Mutating a minibinder against arsenate reductase

Our target was arsenate reductase from Pseudomonadota.

Target sequence: MSLTIYHNPKCSKSRATLAIIREAGIEPTIVEYLNTPLTVAEIKRLLMESELSPFDAIRKEVDVYQQYIANQTLTDDEIIELIATYPALLNRPFVSGPKGAKLCRPPELVKALL

Starting binder: HRRQSRAQNRRVRRLVRRVKRFMRRVEKRGLAKTQRARRLFVKLIVLVRKAQRRVQNGRSTRRVVRKLRRAYRQLRALV

The two are predicted to dock like this:
Amino acid sequence: MSLTIYHNPKCSKSRATLAIIREAGIEPTIVEYLNTPLTVAEIKRLLMESELSPFDAIRKEVDVYQQYIANQTLTDDEIIELIATYPALLNRPFVSGPKGAKLCRPPELVKALL
Amino acid sequence: HRRQSRAQNRRVRRLVRRVKRFMRRVEKRGLAKTQRARRLFVKLIVLVRKAQRRVQNGRSTRRVVRKLRRAYRQLRALV
Repeated sequence: MSLTIYHNPKCSKSRATLAIIREAGIEPTIVEYLNTPLTVAEIKRLLMESELSPFDAIRKEVDVYQQYIANQTLTDDEIIELIATYPALLNRPFVSGPKGAKLCRPPELVKALL
Repeated sequence: HRRQSRAQNRRVRRLVRRVKRFMRRVEKRGLAKTQRARRLFVKLIVLVRKAQRRVQNGRSTRRVVRKLRRAYRQLRALV
């Protein structure tokens, strides 16, 4: 049984999600995706398993969104390539495991993966 | 028979480096100011990454390189 959390330690929701996992007695694999960017394949898998479109998985407050996404129509594949190029564009935290994946906003959504 | 020679791969890698240098300059100086320029910049991101994957995997790069050169010329003309 293993969970992976795609973690940003500066994000309160990411920290809260990790705490919920640990309170359940699970030590997850922690991927700091800002330091170890996800591949296109990993992003596609997370989105498919989370049932999210690429647009639903991005942070709208970052400069990359305003420069390249906000005022033009991009394909799903183009957005995925942008996430792979600019990791800060990915919303957080994603958690994946045997039961699937979720964007844990709010953090309590992680309980479905436990 | 190989789909792409070592000489062709070296040429593609040089093109990718040149395009990436240009892309860094565009970002640093904020040169992509129109919607069309920003669309072309995203296209360059996609094509550079596709070209790199095809080189890495030993796949033909001819079509992706043609598209990359075209998008590169188009954005250079706008900035």

Everything said here about binding rests on computed assessments of modelled structures, and none of it was measured.

Round 1. We began with Phe41His/Arg53Phe, both in the binder's second helix. Phe41 had rested against the target's Tyr68, and Arg53 had formed a salt bridge with its Glu81. Carrying these mutations, the binder was predicted to be weaker than the starting design, which remained our reference. His41 still touched Tyr68, but Phe53 found no lasting partner, and several nearby contacts rearranged. The lost charge pair was a plausible cause, although this round could not separate the two mutations.

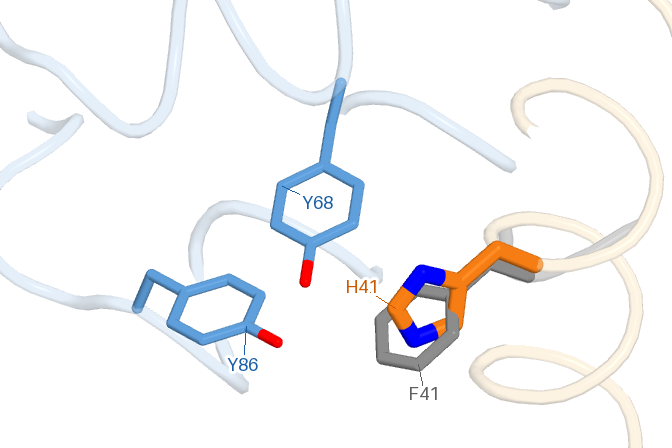
Phe41His beside target Tyr68 and Tyr86, with the old side chain in gray, the new one in orange and the target's residues in blue. The close-ups each come from a single predicted structure, whose polar contacts are dashed; the description keeps to bonds found in a majority of the models.

Round 2. Next came Phe41Val alone, replacing the ring that lay against the target's Tyr68. The binder's modelled grip stayed about as it was, and we kept the reference. Valine also reached Tyr68, so a small hydrophobic side chain apparently sufficed in this setting.

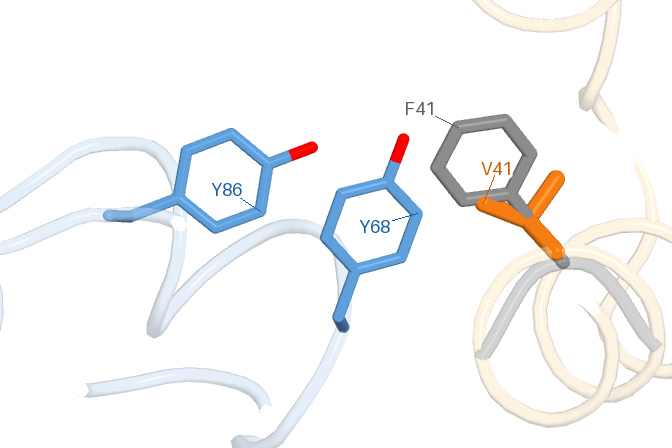
Phe41Val with target Tyr68 and Tyr86.

Round 3. Arg38Gln/Arg53Gln removed two positive charges from the second helix, where Arg38 had leaned on the target's Tyr68 and Arg53 had paired with Glu81. For this variant, predicted affinity fell, and the mutations were dropped. Gln38 held on to Tyr68, while Gln53 made no stable contact. Glutamine can donate hydrogen bonds, but it has no charge to offer a carboxylate, so suspicion again fell on position 53.

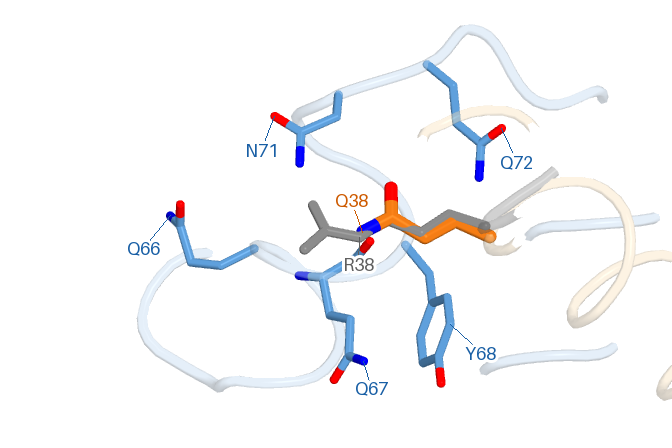
Arg38Gln with target Gln66, Gln67, Tyr68, Asn71 and Gln72.

Round 4. Then we had Arg38Gln by itself, again replacing the arginine beside the target's Tyr68. The binder was probably no stronger or weaker than the reference, which stood. Gln38 kept the Tyr68 contact and hydrogen-bonded to the backbone of the target's Gln67. Notice what this told us about the previous round: since the mutation at 38 was tolerated alone, the loss there most likely came from Arg53Gln.

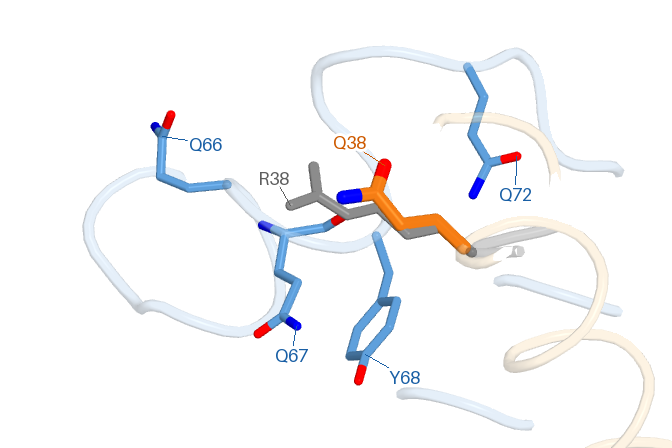
Arg38Gln with target Gln66, Gln67, Tyr68 and Gln72.

Round 5. Ile45Val took one carbon off a second-helix side chain that had sat against the target's Thr85 and Tyr86. The predicted grip tightened, and this design became the reference. Val45 kept Thr85 but now touched Leu82 in place of Tyr86. The shorter side chain may have let the binder settle more comfortably against the target helix bearing Leu82 and Thr85, while still offering it a hydrophobic surface.

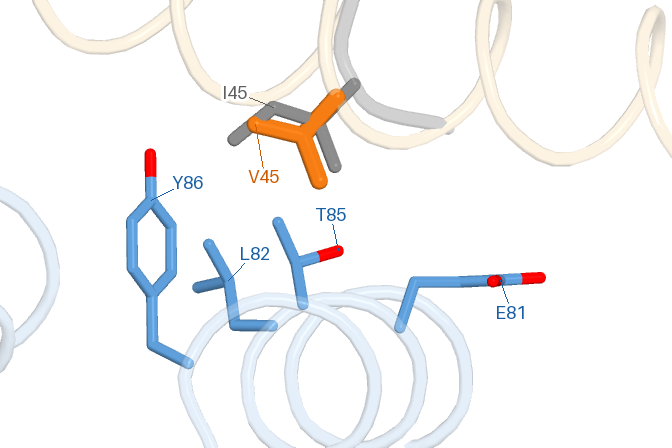
Ile45Val with target Glu81, Leu82, Thr85 and Tyr86.

Round 6. Asn9Ser took us to the binder's first helix, where Asn9 had no regular contact with the target. Computed affinity stayed roughly level, and the mutation was not retained. Serine made no contact either, so this exchange of polar residues presumably left the interface alone.

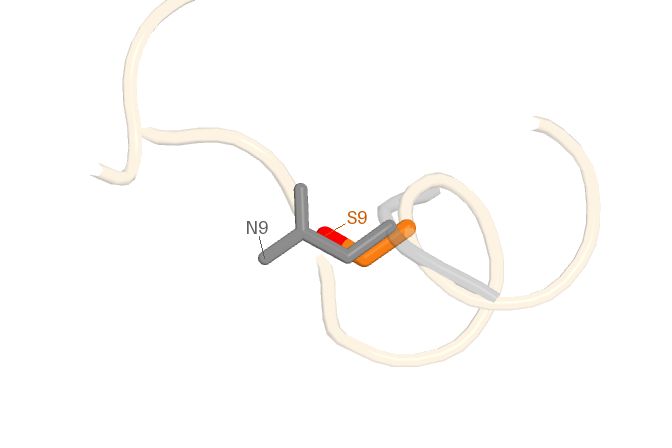
Asn9Ser, with no target residue near enough to be drawn.

Round 7. Ala32Val/Arg38Lys changed a loop residue and a second-helix residue together. In the reference, Ala32 had only grazed the target's Tyr68, while Arg38 lay against that ring and hydrogen-bonded to the backbone of Gln67. With this pair, the binder was expected to be stronger, and it became the new reference. The backbone of Val32 now hydrogen-bonded to Gln67, Lys38 rested against the same residue, and the binder's Glu27 gained a hydrogen bond to Tyr68. Those bonds may have secured this side of the interface, but we could not credit either mutation individually.

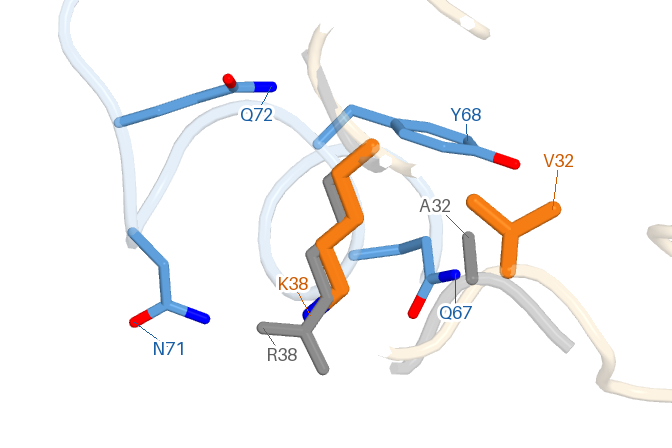
Ala32Val/Arg38Lys with target Gln67, Tyr68, Asn71 and Gln72.

Round 8. Phe41Val returned on this new background, where Phe41 still met the target's Tyr68. The modelled grip loosened, so phenylalanine stayed. Val41 touched Tyr68 just as it had in round 2, and the contacts did not explain the different result. Perhaps the value of the larger ring depended on the residues around it.

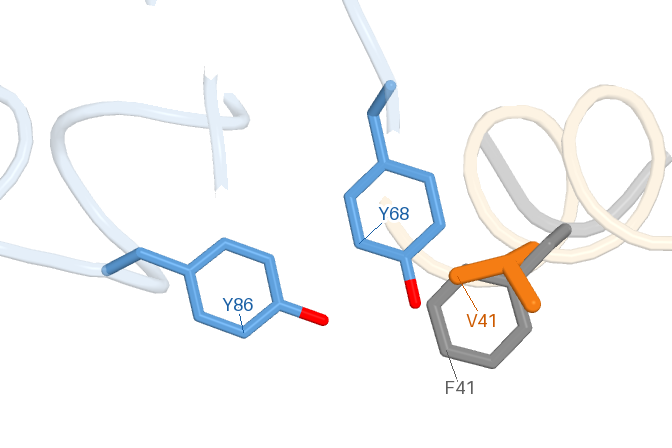
Phe41Val with target Tyr68 and Tyr86.

Round 9. Arg49Ile replaced a second-helix arginine that had lain along the target's Glu81 and Ala84 and formed a salt bridge with Glu81. Predicted affinity fell sharply, and the reference was unchanged. The binder adopted a different pose, with Ile49 against Glu81 and Leu82. The charge pair was gone, but a stiff, branched hydrophobic group had also arrived beside a carboxylate, and it may have been hard to accommodate in the original arrangement.

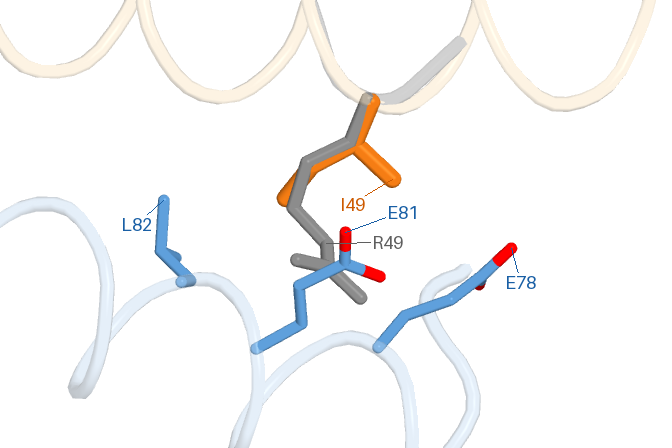
Arg49Ile with target Glu78, Glu81 and Leu82, the old binder laid onto the new pose.

Round 10. Val19Ala shortened a first-helix residue that had no persistent contact with the target. The resulting binder was probably no different in strength, and we stayed with the reference. Ala19 was likewise out of contact, which would account for the lack of effect.

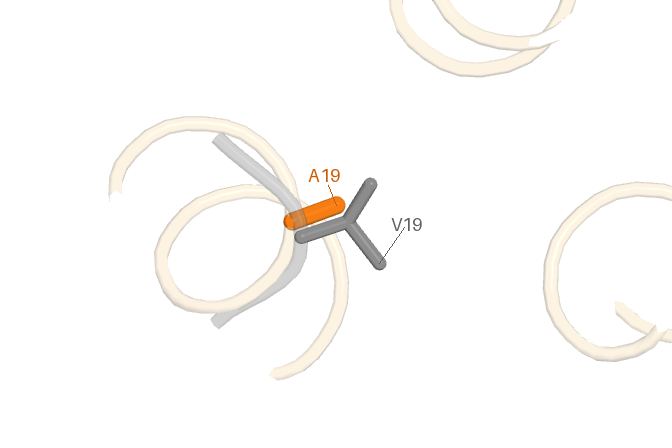
Val19Ala, with no target residue close enough to show.

Round 11. Arg49Gly removed the side chain altogether from the arginine that had touched the target's Ala84 and paired with Glu81. The computed grip tightened, and this became our reference. Gly49 only brushed Glu81, but the binder's Val45 now reached that glutamate, and its Lys38 gained contact with Tyr68. So this salt bridge was dispensable, and its loss alone was unlikely to explain round 9. One reading fitted all three residues: room was limited here, so that flexible arginine was tolerated, branched isoleucine got in the way, and glycine allowed a closer fit.

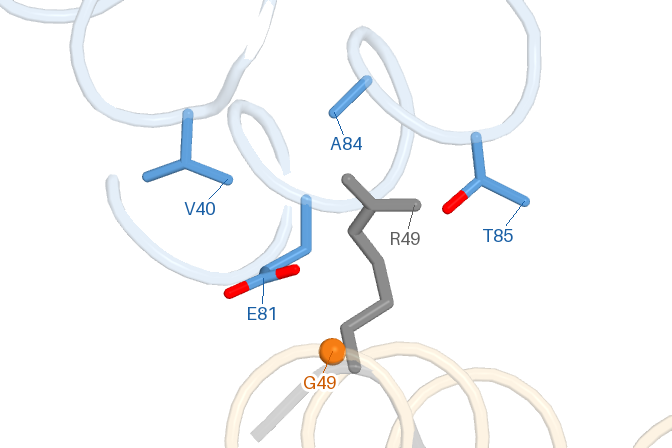
Arg49Gly with target Val40, Glu81, Ala84 and Thr85.

Round 12. Lys38Tyr put an aromatic ring where lysine had lain against the target's Gln67 and Tyr68. For this variant, predicted affinity dropped steeply, and lysine was kept. Tyr38 touched both residues too, but the hydrogen bond from the binder's Val32 backbone to Gln67 disappeared, and its Val42 traded the target's Glu78 for Leu82. Arginine, glutamine and lysine could all bend to fit this spot, whereas the rigid ring may have pushed its neighbours out of position.

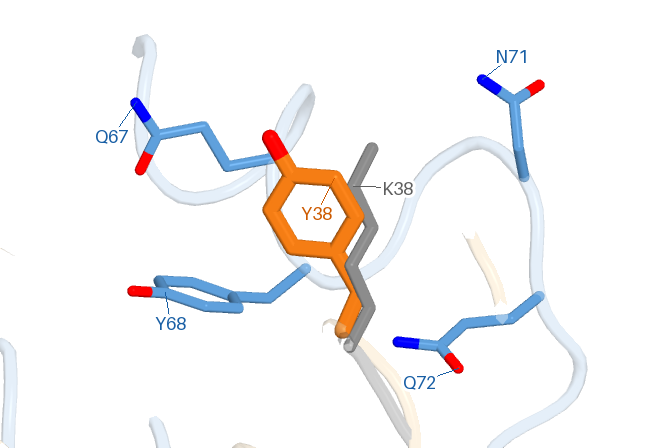
Lys38Tyr with target Gln67, Tyr68, Asn71 and Gln72.

Round 13. We met Phe41Val again, now with Gly49 in place and Phe41 still against the target's Tyr68. The binder was predicted to be about as strong as the reference, which we retained. Val41 preserved that contact, and the binder's Val42 picked up the target's Leu82, possibly making up for the smaller side chain.

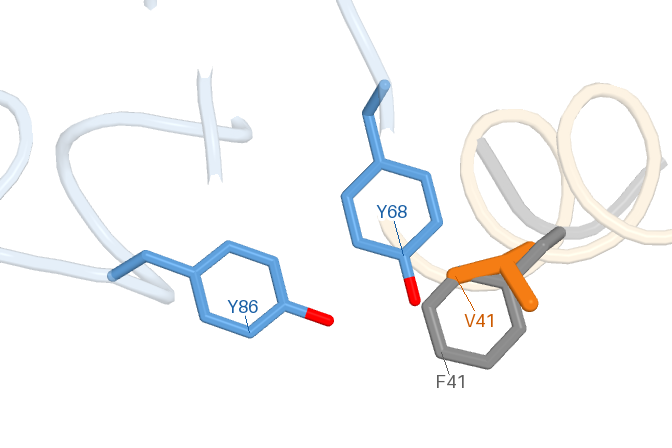
Phe41Val with target Tyr68 and Tyr86.

Round 14. Asn9Ser/Phe41Val combined two familiar mutations, one at a residue clear of the target and one at the ring touching its Tyr68. The modelled grip was essentially unchanged, and neither was carried forward. Ser9 remained out of contact, Val41 met Tyr68, and the binder's Val42 again reached Leu82. As far as we could tell, the serine added nothing.

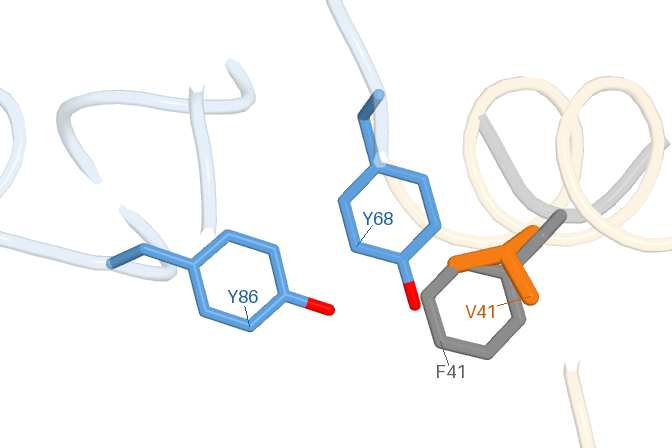
Phe41Val with target Tyr68 and Tyr86.

Round 15. Phe41Trp enlarged the ring next to the target's Tyr68. Expected affinity stayed about level, and so the reference stood. Trp41 lay against Tyr68 and made hydrogen bonds to both Tyr68 and Tyr86, but the binder's Lys38 and Val42 lost their own contacts with Tyr68. The gains and losses may simply have cancelled.

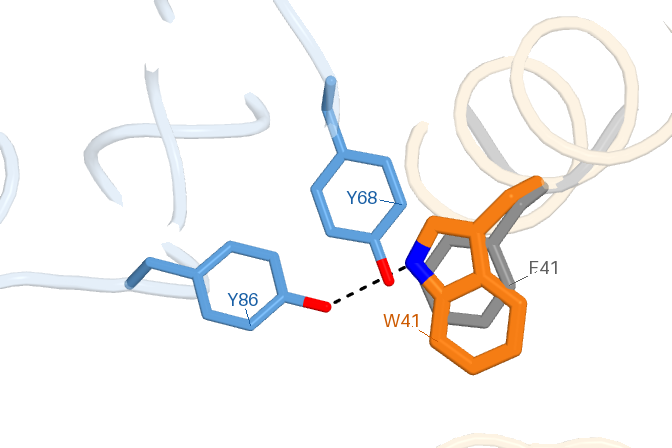
Phe41Trp with target Tyr68 and Tyr86.

Round 16. Val12Thr introduced a hydroxyl at a first-helix position that had no sustained contact with the target. Carrying it, the binder probably held about as well as the reference, and it was not adopted. Thr12 also stayed clear of the target. The binder's Lys38 lost touch with Tyr68, apparently at little cost.

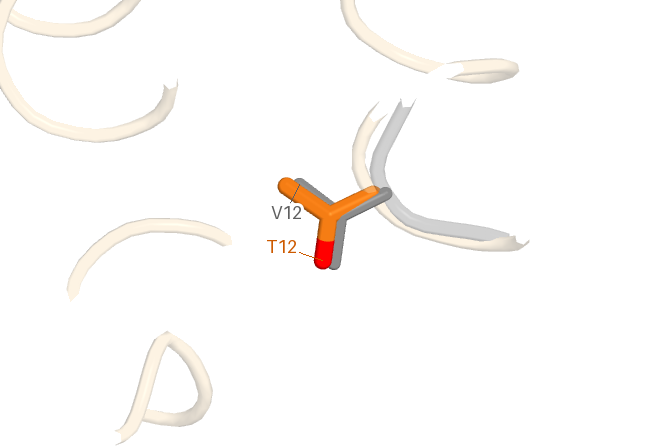
Val12Thr, with no target residue within drawing range.

The best design overall was therefore the reference from round 11, carrying Ala32Val/Arg38Lys/Ile45Val/Arg49Gly. It was predicted to bind far better than the starting design, and its interface was modelled with confidence.

Final binder: HRRQSRAQNRRVRRLVRRVKRFMRRVEKRGLVKTQRAKRLFVKLVVLVGKAQRRVQNGRSTRRVVRKLRRAYRQLRALV

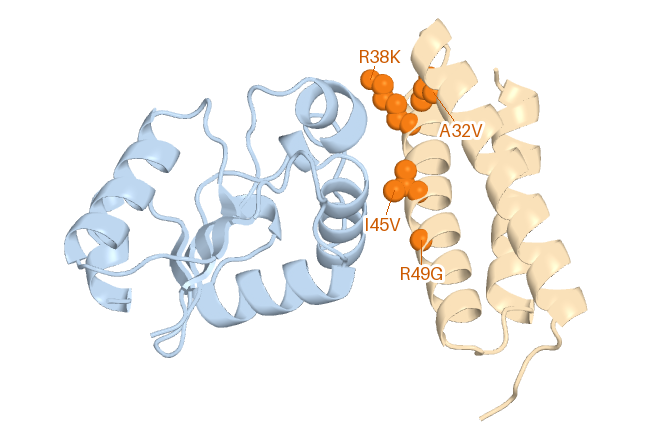
The whole final complex, with the target in pale blue, the binder in pale orange and the side chains that differ from the start as orange spheres.

So what did this target want? The predictions favored a binder whose second helix covered two neighbouring patches. At the first, around the target's Gln67 and Tyr68, they favored a flexible polar side chain at binder position 38, with lysine and Val32 succeeding as a pair. Phenylalanine was a dependable choice at 41: tryptophan matched it, and valine did so in most settings but never surpassed it. Hydrogen bonds ringed this patch, from the binder's Glu27 to Tyr68 and Tyr86, from its Val32 backbone to Gln67, and from its Gln35 to the backbone of Asn71.

At the second patch, the target helix running from Glu78 to Thr85, the predictions favored small side chains, with valine at binder position 45 and glycine at 49. The binder's Val42 and Val46 also made contact there, though neither was varied. Arg53, which paired with the target's Glu81 and touched its Val40, appeared worth keeping, since both variants lacking it were predicted to be weaker. The things to avoid were a rigid ring such as tyrosine at 38, a branched hydrophobic residue such as isoleucine at 49 and, probably, an uncharged residue at 53. The mutations tried at binder positions 9, 12 and 19, away from the interface, made no appreciable difference to predicted binding.